# Editing a minibinder against a Photorhabdus CBM-cenC domain-containing protein

The target is a CBM-cenC domain-containing protein from Photorhabdus.

Target sequence: MNVQEILDNEDYSGNKKNSHKELVNGSFNEGYNGWRIPVPETVKILSENEINFLRVQSVTGSGVIDQIIEGLEPNTKYKLTGTARLSAESSAAYFGLQNRTSGPESFAVNSTNFTTGTIELSTDEEGLLRVYLLKDQIGPRPSGATADFTGFILEKA

Starting minibinder sequence: MSEEDEEIKRRLRELAKRYWEKARKEGKIEFSEEDRREFKEEAKKILGGKVSEEKIEKVLSILDAMAGIPSDARLDRVFDFLLSV

Co-folded model of the target and the binder:
């Protein structure tokens, strides 16, 4: 079983903060399309067992990647399902939902094996949800630790 | 990190918190275009030419993405990156 690098950070073309009508590219099968990546140096896309994933490293003190989804049904509960793992159990990573008035609701990644989690949040009157992926740095110095994210699906609960 | 760098970091942290609080108070999860511009000009004054425009823009993009999930620890780490070589 080989982990293959599909895209490195130099292939990121710089997505603007454009809203989407739905979560797109949740499994990274379309490169970085749809995702805002503030620090491209922190990410790459890899494949393992024919499953693509985004690897995020916190060396810059940041590892936040997101999509803002608008045009959802107002005041309606949505469910985010996602899959992630840590490179080391002593590190921290999350994925989450928020809108302009509530959240974040997050799933804490605590395993070095891919684990699937589900979180829920209702939209506000604007029908907006932000989906974010976060690799946190623990402690005062970067460790080189990473988190891998894939399999994100947003749907009505 | 030097005492000068720690003071710059402290001033930048306070600036970021002010704009984060403004965004949250206004029901936003990101900076407005005007707030991004104002933040950048204030940060440049604090930095005194110490850091390139490119790196300031990168940090601003990070802070914008973090505005919905603010954290003192994350601010410190982002500004350590900004001031690093």
């Amino acid at each position: 079983m080989n982990v293959q690098e599909i895209l490195d950070n130099e292939d990121y073309s710089g997505n603007k903060k454009n809203s989407h009508k739905e979560l797109v590219n949740g499994s990274f099968n379309e490169g970085y399309n749809g995702w805002r990546i503030p620090v491209p140096e922190t990410v790459k896309i890899l494949s393992e067992n024919e499953i693509n994933f985004l690897r995020v490293q916190s060396v810059t003190g940041s590892g936040v990647i997101d999509q803002i989804i608008e045009g959802l049904e107002p005041n309606t509960k949505y469910k985010l399902t996602g899959t992630a793992r840590l490179s080391a159990e002593s590190s921290a990573a999350y994925f989450g939902l928020q809108n302009r008035t509530s959240g974040p609701e997050s799933f804490a990644v605590n395993s070095t094996n891919f684990t699937t989690g589900t979180i829920e949040l209702s939209t506000d009157e604007e029908g907006l949800l932000r989906v974010y992926l976060l690799k946190d740095q623990i402690g005062p110095r970067p460790s080189g630790a990473t988190a891998d994210f894939t399999g994100f699906i947003l749907e009505k609960a | 990190m030097s005492e000068e760098d720690e003071e710059i970091k402290r001033r930048l942290r306070e600036l970021a918190k002010r704009y984060w609080e403004k965004a949250r108070k206004e029901g936003k999860i990101e900076f407005s275009e005007e707030d991004r511009r104002e933040f950048k000009e204030e940060a440049k004054k604090i930095l005194g030419g110490k850091v390139s425009e490119e790196k300031i823009e990168k940090v601003l993009s990070i802070l914008d993405a973090m505005a919905g999930i603010p954290s003192d620890a994350r601010l410190d780490r982002v500004f350590d990156f900004l001031l690093s070589v």

Every structure and binding change described here is a computational prediction, not an observation.

## Step 1: A73R

After A73R, the binder is predicted to bind tighter. The small alanine, in the binder's helix 4, has no lasting contact with the target, whereas arginine reaches the target's D136 and forms a salt bridge. Nearby, the binder's R77 picks up packing against target P140, while the binder's D64 loses its salt bridge to target R36.

The new charge pair probably helps outweigh that loss. A73R is carried forward into the running best.

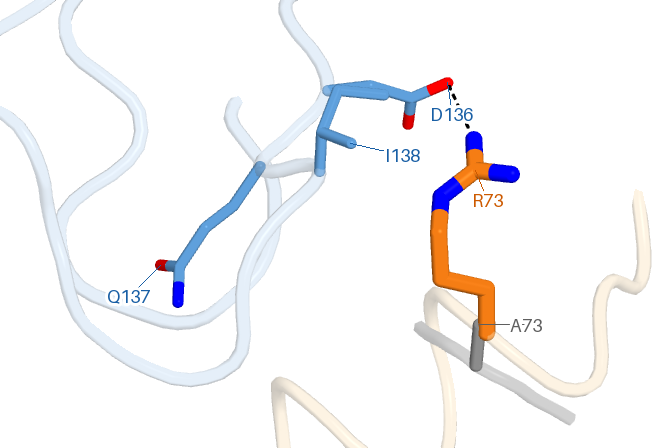
A73R beside target D136, Q137 and I138, with the old side chain in gray, the new one in orange and the target's residues in blue. In every panel, a dashed line is a polar contact in that particular model; the text follows the consensus of the predictions, so the two can differ.

## Step 2: E30Q

E30Q against the running best gives a large predicted advantage to the running best. E30 lies in a binder loop and rests against the target's K17. Glutamine has nearly the same shape but no charge, and the variant cannot be placed reliably on the target.

With no trustworthy contacts to compare, we can only infer that a negative charge is useful near the target's basic side chains. E30 stays.

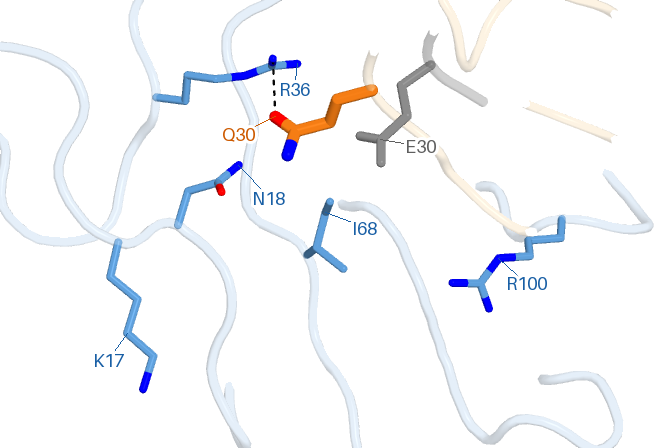
E30Q with target K17, N18, R36, I68 and R100.

## Step 3: V78F

It seems that V78F, when placed in the running best, is strongly unfavorable to predicted binding. The valine, in the binder's helix 4, only grazes target T60 and G61, and phenylalanine leaves the binder without a dependable pose.

A light contact need not mean spare room: the ring may crowd this target loop or disturb the binder's own packing. The edit is dropped.

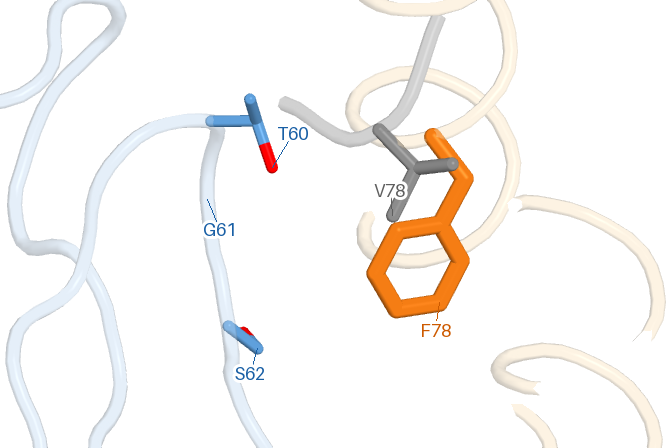
V78F with target T60, G61 and S62.

## Step 4: R73E

The R73E mutant looks like a large step backward in predicted binding. It replaces the helix 4 arginine that pairs with target D136, and no convincing pose emerges. Glutamate cannot make that salt bridge and would probably repel the aspartate instead. R73 remains.

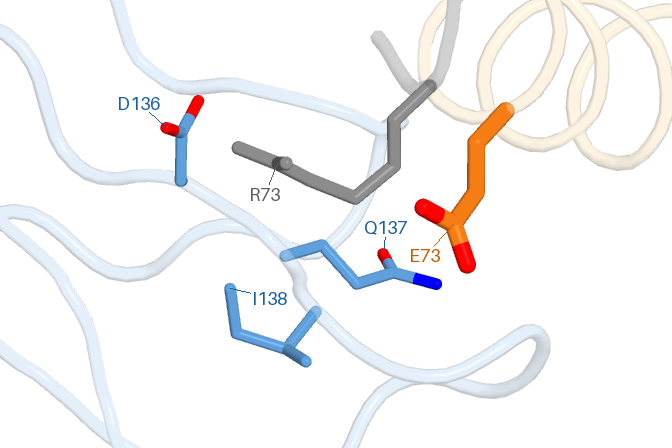
R73E, with the variant overlaid on the earlier design's pose, beside target D136, Q137 and I138.

## Step 5: M66L

Bearing the M66L substitution, the binder is predicted to bind the target more strongly. Methionine, in the binder's helix 3, just brushes S62 and V64 on a target strand, while leucine packs properly against both.

Leucine is similarly hydrophobic and close in size, but branched and less flexible, which plausibly gives a snugger fit on this patch. The running best becomes A73R+M66L.

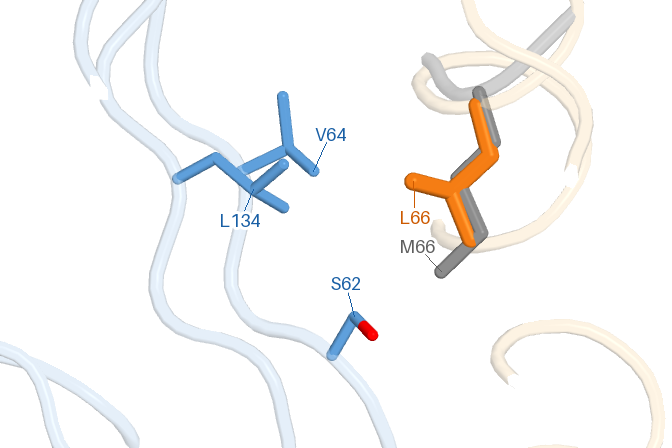
M66L with target S62, V64 and L134.

## Step 6: K58Y

The model estimates that K58Y greatly diminishes binding. Lysine, in the binder's helix 3, lies against target V39 and E41 and makes a salt bridge with E41. Tyrosine keeps the V39 contact but no longer engages E41.

The charge pair thus appears to supply something that an aromatic ring cannot replace. K58 is retained.

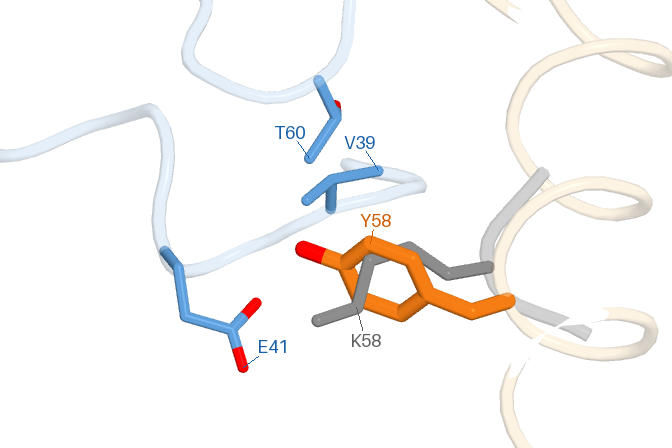
K58Y with target V39, E41 and T60.

## Step 7: I29S

After I29S, the binder is predicted to bind more loosely. This binder loop isoleucine leans on target Q98 and R130, whereas serine holds no persistent contact. The backbone of the binder's G27 gains a hydrogen bond to target R100, and the binder's D64 regains its salt bridge to target R36, but these evidently do not compensate.

Long polar side chains have nonpolar stems, and isoleucine probably covers them in a way that little serine cannot. The edit is discarded.

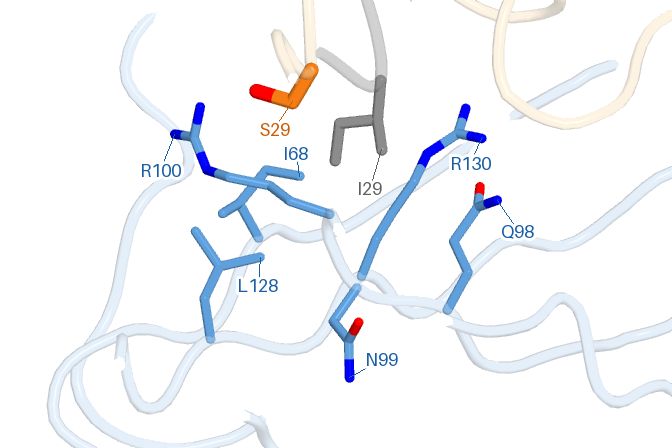
I29S with target I68, Q98, N99, R100, L128 and R130.

## Step 8: R73E

R73E, now compared with a running best that includes M66L, gives a large predicted advantage to the running best. This time the variant has a pose to inspect. Glutamate keeps the arginine's packing on target I138 and adds a hydrogen bond to the backbone of target G139, but the D136 salt bridge is gone.

Elsewhere, the binder's R77 loses its hydrogen bond to the target's I138 backbone. The binder's I29 trades target Q98 for I68 and R100, and its G27 backbone bonds to that same R100. Taken with steps 1 and 4, this suggests that charge matters more at position 73 than these added contacts do. R73 stays.

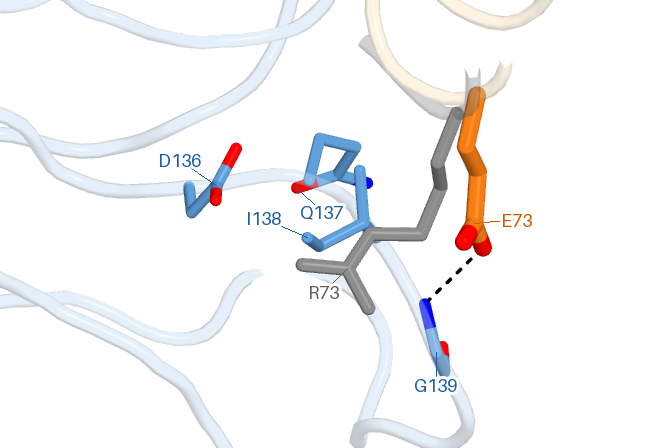
R73E with target D136, Q137, I138 and G139.

## Step 9: I62T

It seems that I62T, when placed in the running best, is favorable to predicted binding. Isoleucine, in the binder's helix 3, packs against target V39 and T60. Threonine gives up that packing and forms a hydrogen bond with T60.

It keeps isoleucine's branching near the backbone but offers a hydroxyl, which may better suit a neighbor that carries one too. The running best is now A73R+M66L+I62T.

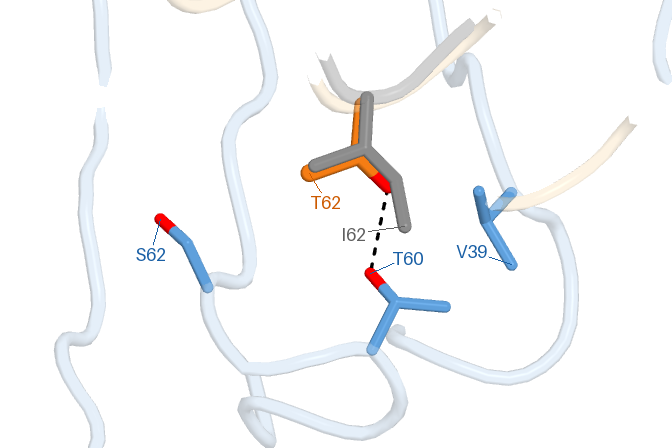
I62T with target V39, T60 and S62.

## Step 10: E33R

In the prediction, the E33R mutant looks like a wash. Glutamate, in the binder's helix 2, has no stable target contact, while arginine touches target L7 and hydrogen bonds to its backbone. The binder's E30 also gains a salt bridge with target K17, the binder's R36 bonds to the backbone of target Y12, and the binder's A65 packs against Y12.

The contacts do not explain why these additions near the target's N-terminus bring no benefit. The edit is not kept.

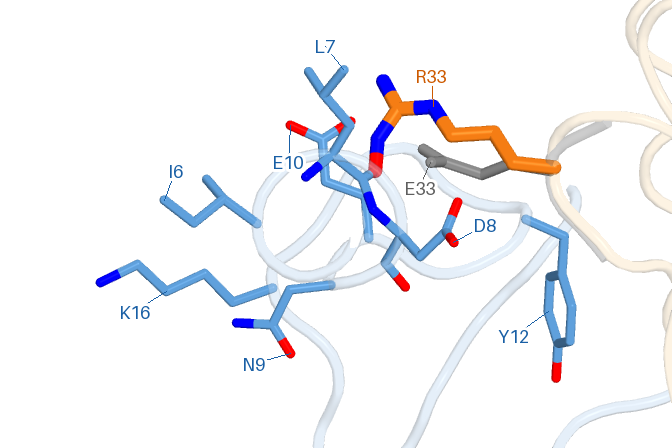
E33R with target I6, L7, D8, N9, E10, Y12 and K16.

## Step 11: D80A

Bearing the D80A substitution, the binder is predicted to bind much less strongly. Aspartate, in the binder's helix 4, rests on target P140, and alanine loses that contact. The binder's R74 also stops packing against target S62 and L134.

This wider change suggests that D80 helps position helix 4 or its arginines, although that role is only inferred. D80 is kept.

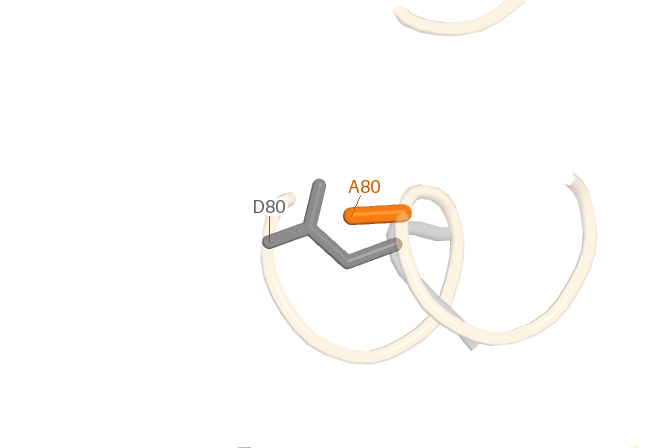
D80A, with the old binder overlaid on the new pose and no target residue close enough to be drawn.

## Step 12: R77Y

The model estimates that R77Y leaves binding essentially unchanged. This helix 4 arginine lies against target G61, Q137, G139 and P140 and hydrogen bonds to the backbones of I138 and G139. Tyrosine packs on G61, Q137 and I138 and preserves the bond to G139.

The binder's V78 and F81 gain packing on target G61 and R141, respectively. Meanwhile, the binder's K58 loses packing on target V39, and its R74 on target S62 and L134. These changes may roughly cancel, and a large side chain that donates a hydrogen bond seems sufficient here, charged or not. The running best keeps R77.

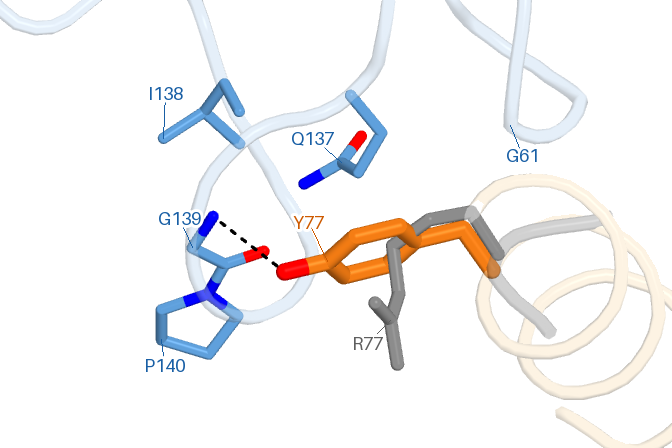
R77Y with target G61, Q137, I138, G139 and P140.

## Step 13: R74K

After R74K, the binder is expected to bind far more loosely. R74, in the binder's helix 4, packs against target S62, L134 and D136 and forms a salt bridge with D136. Although lysine preserves the charge, the variant has no reliable pose.

Arginine's longer reach and flat guanidinium group may be needed to pack and pair at once. The edit is set aside.

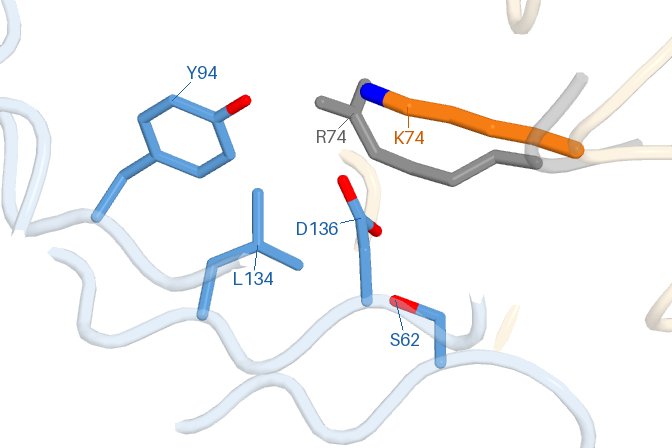
R74K, with the variant overlaid on the earlier design's pose, beside target S62, Y94, L134 and D136.

## Step 14: R74I

R74I against the running best gives a large predicted advantage to the running best. Isoleucine could in principle offer hydrophobic surface to target L134, but it is short and cannot pair with target D136. Again, the binder's placement is uncertain.

Together with step 13, this implies that neither charge alone nor hydrophobicity alone replaces this arginine. R74 stays.

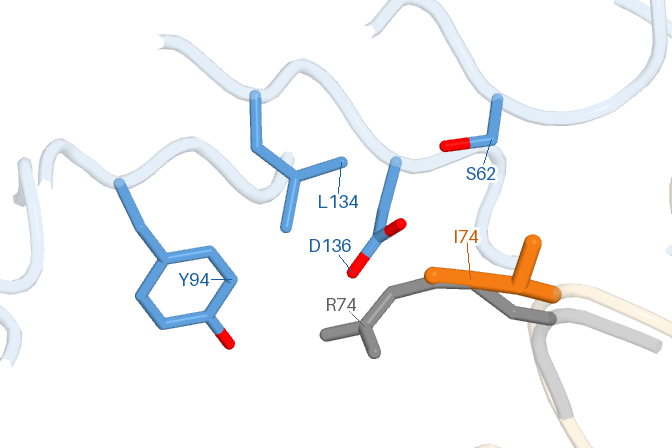
R74I, with the variant overlaid on the earlier design's pose, beside target S62, Y94, L134 and D136.

## Step 15: E33T

It seems that E33T, when placed in the running best, is inconsequential for predicted binding. Neither glutamate nor threonine maintains a target contact from this helix 2 position. Since acidic, basic and neutral side chains fare alike, the site probably contributes little. E33 is left in place.

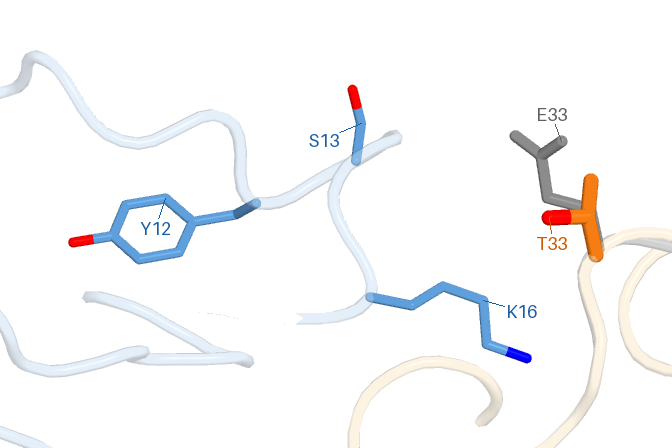
E33T with target Y12, S13 and K16.

## What this target wants from a binder

The best design overall is I62T+M66L+A73R. It has a confidently modelled interface and is predicted to bind far better than the starting minibinder.

Final sequence: MSEEDEEIKRRLRELAKRYWEKARKEGKIEFSEEDRREFKEEAKKILGGKVSEEKIEKVLSTLDALAGIPSDRRLDRVFDFLLSV

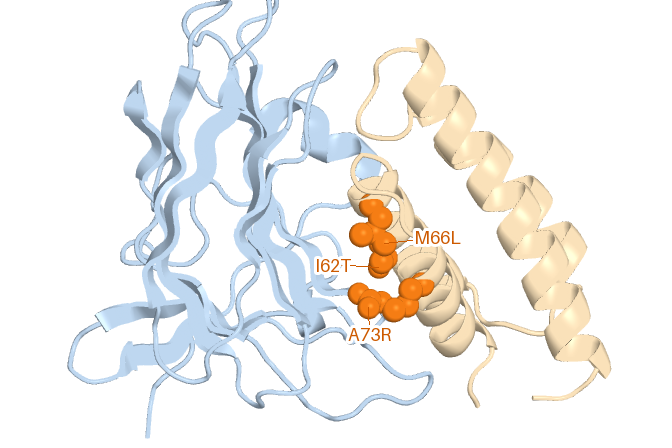
The whole final complex, with the target in pale blue, the binder in pale orange and the side chains that differ from the start as orange spheres.

On the binder's helix 4, the predictions favor arginines at 73 and 74, both paired with target D136. They also favor D80 beside target P140, a compact valine at 78, and either arginine or tyrosine at 77, bonding to the backbone of the target's Q137–P140 loop.

On helix 3, they favor lysine at 58 for target E41, threonine at 62 for a hydrogen bond to target T60, and leucine at 66 against target S62 and V64. In the binder loop, they favor a hydrophobic I29 against target R130 and an acidic E30, which pairs with target R36 in the final model.

Other contacts go untested. The backbones of the binder's A65 and G68 bond to target R130 and Q98, respectively, and its I69 packs on target P104, Y132 and L134. Its S61 and F81 rest on target P38 and T60.

The predictions argue against an acid at binder position 73, lysine or isoleucine at 74, an aromatic ring at 58 or 78, neutralizing E30, and trimming I29 or D80. As position 33 shows, extra contacts alone need not improve predicted binding.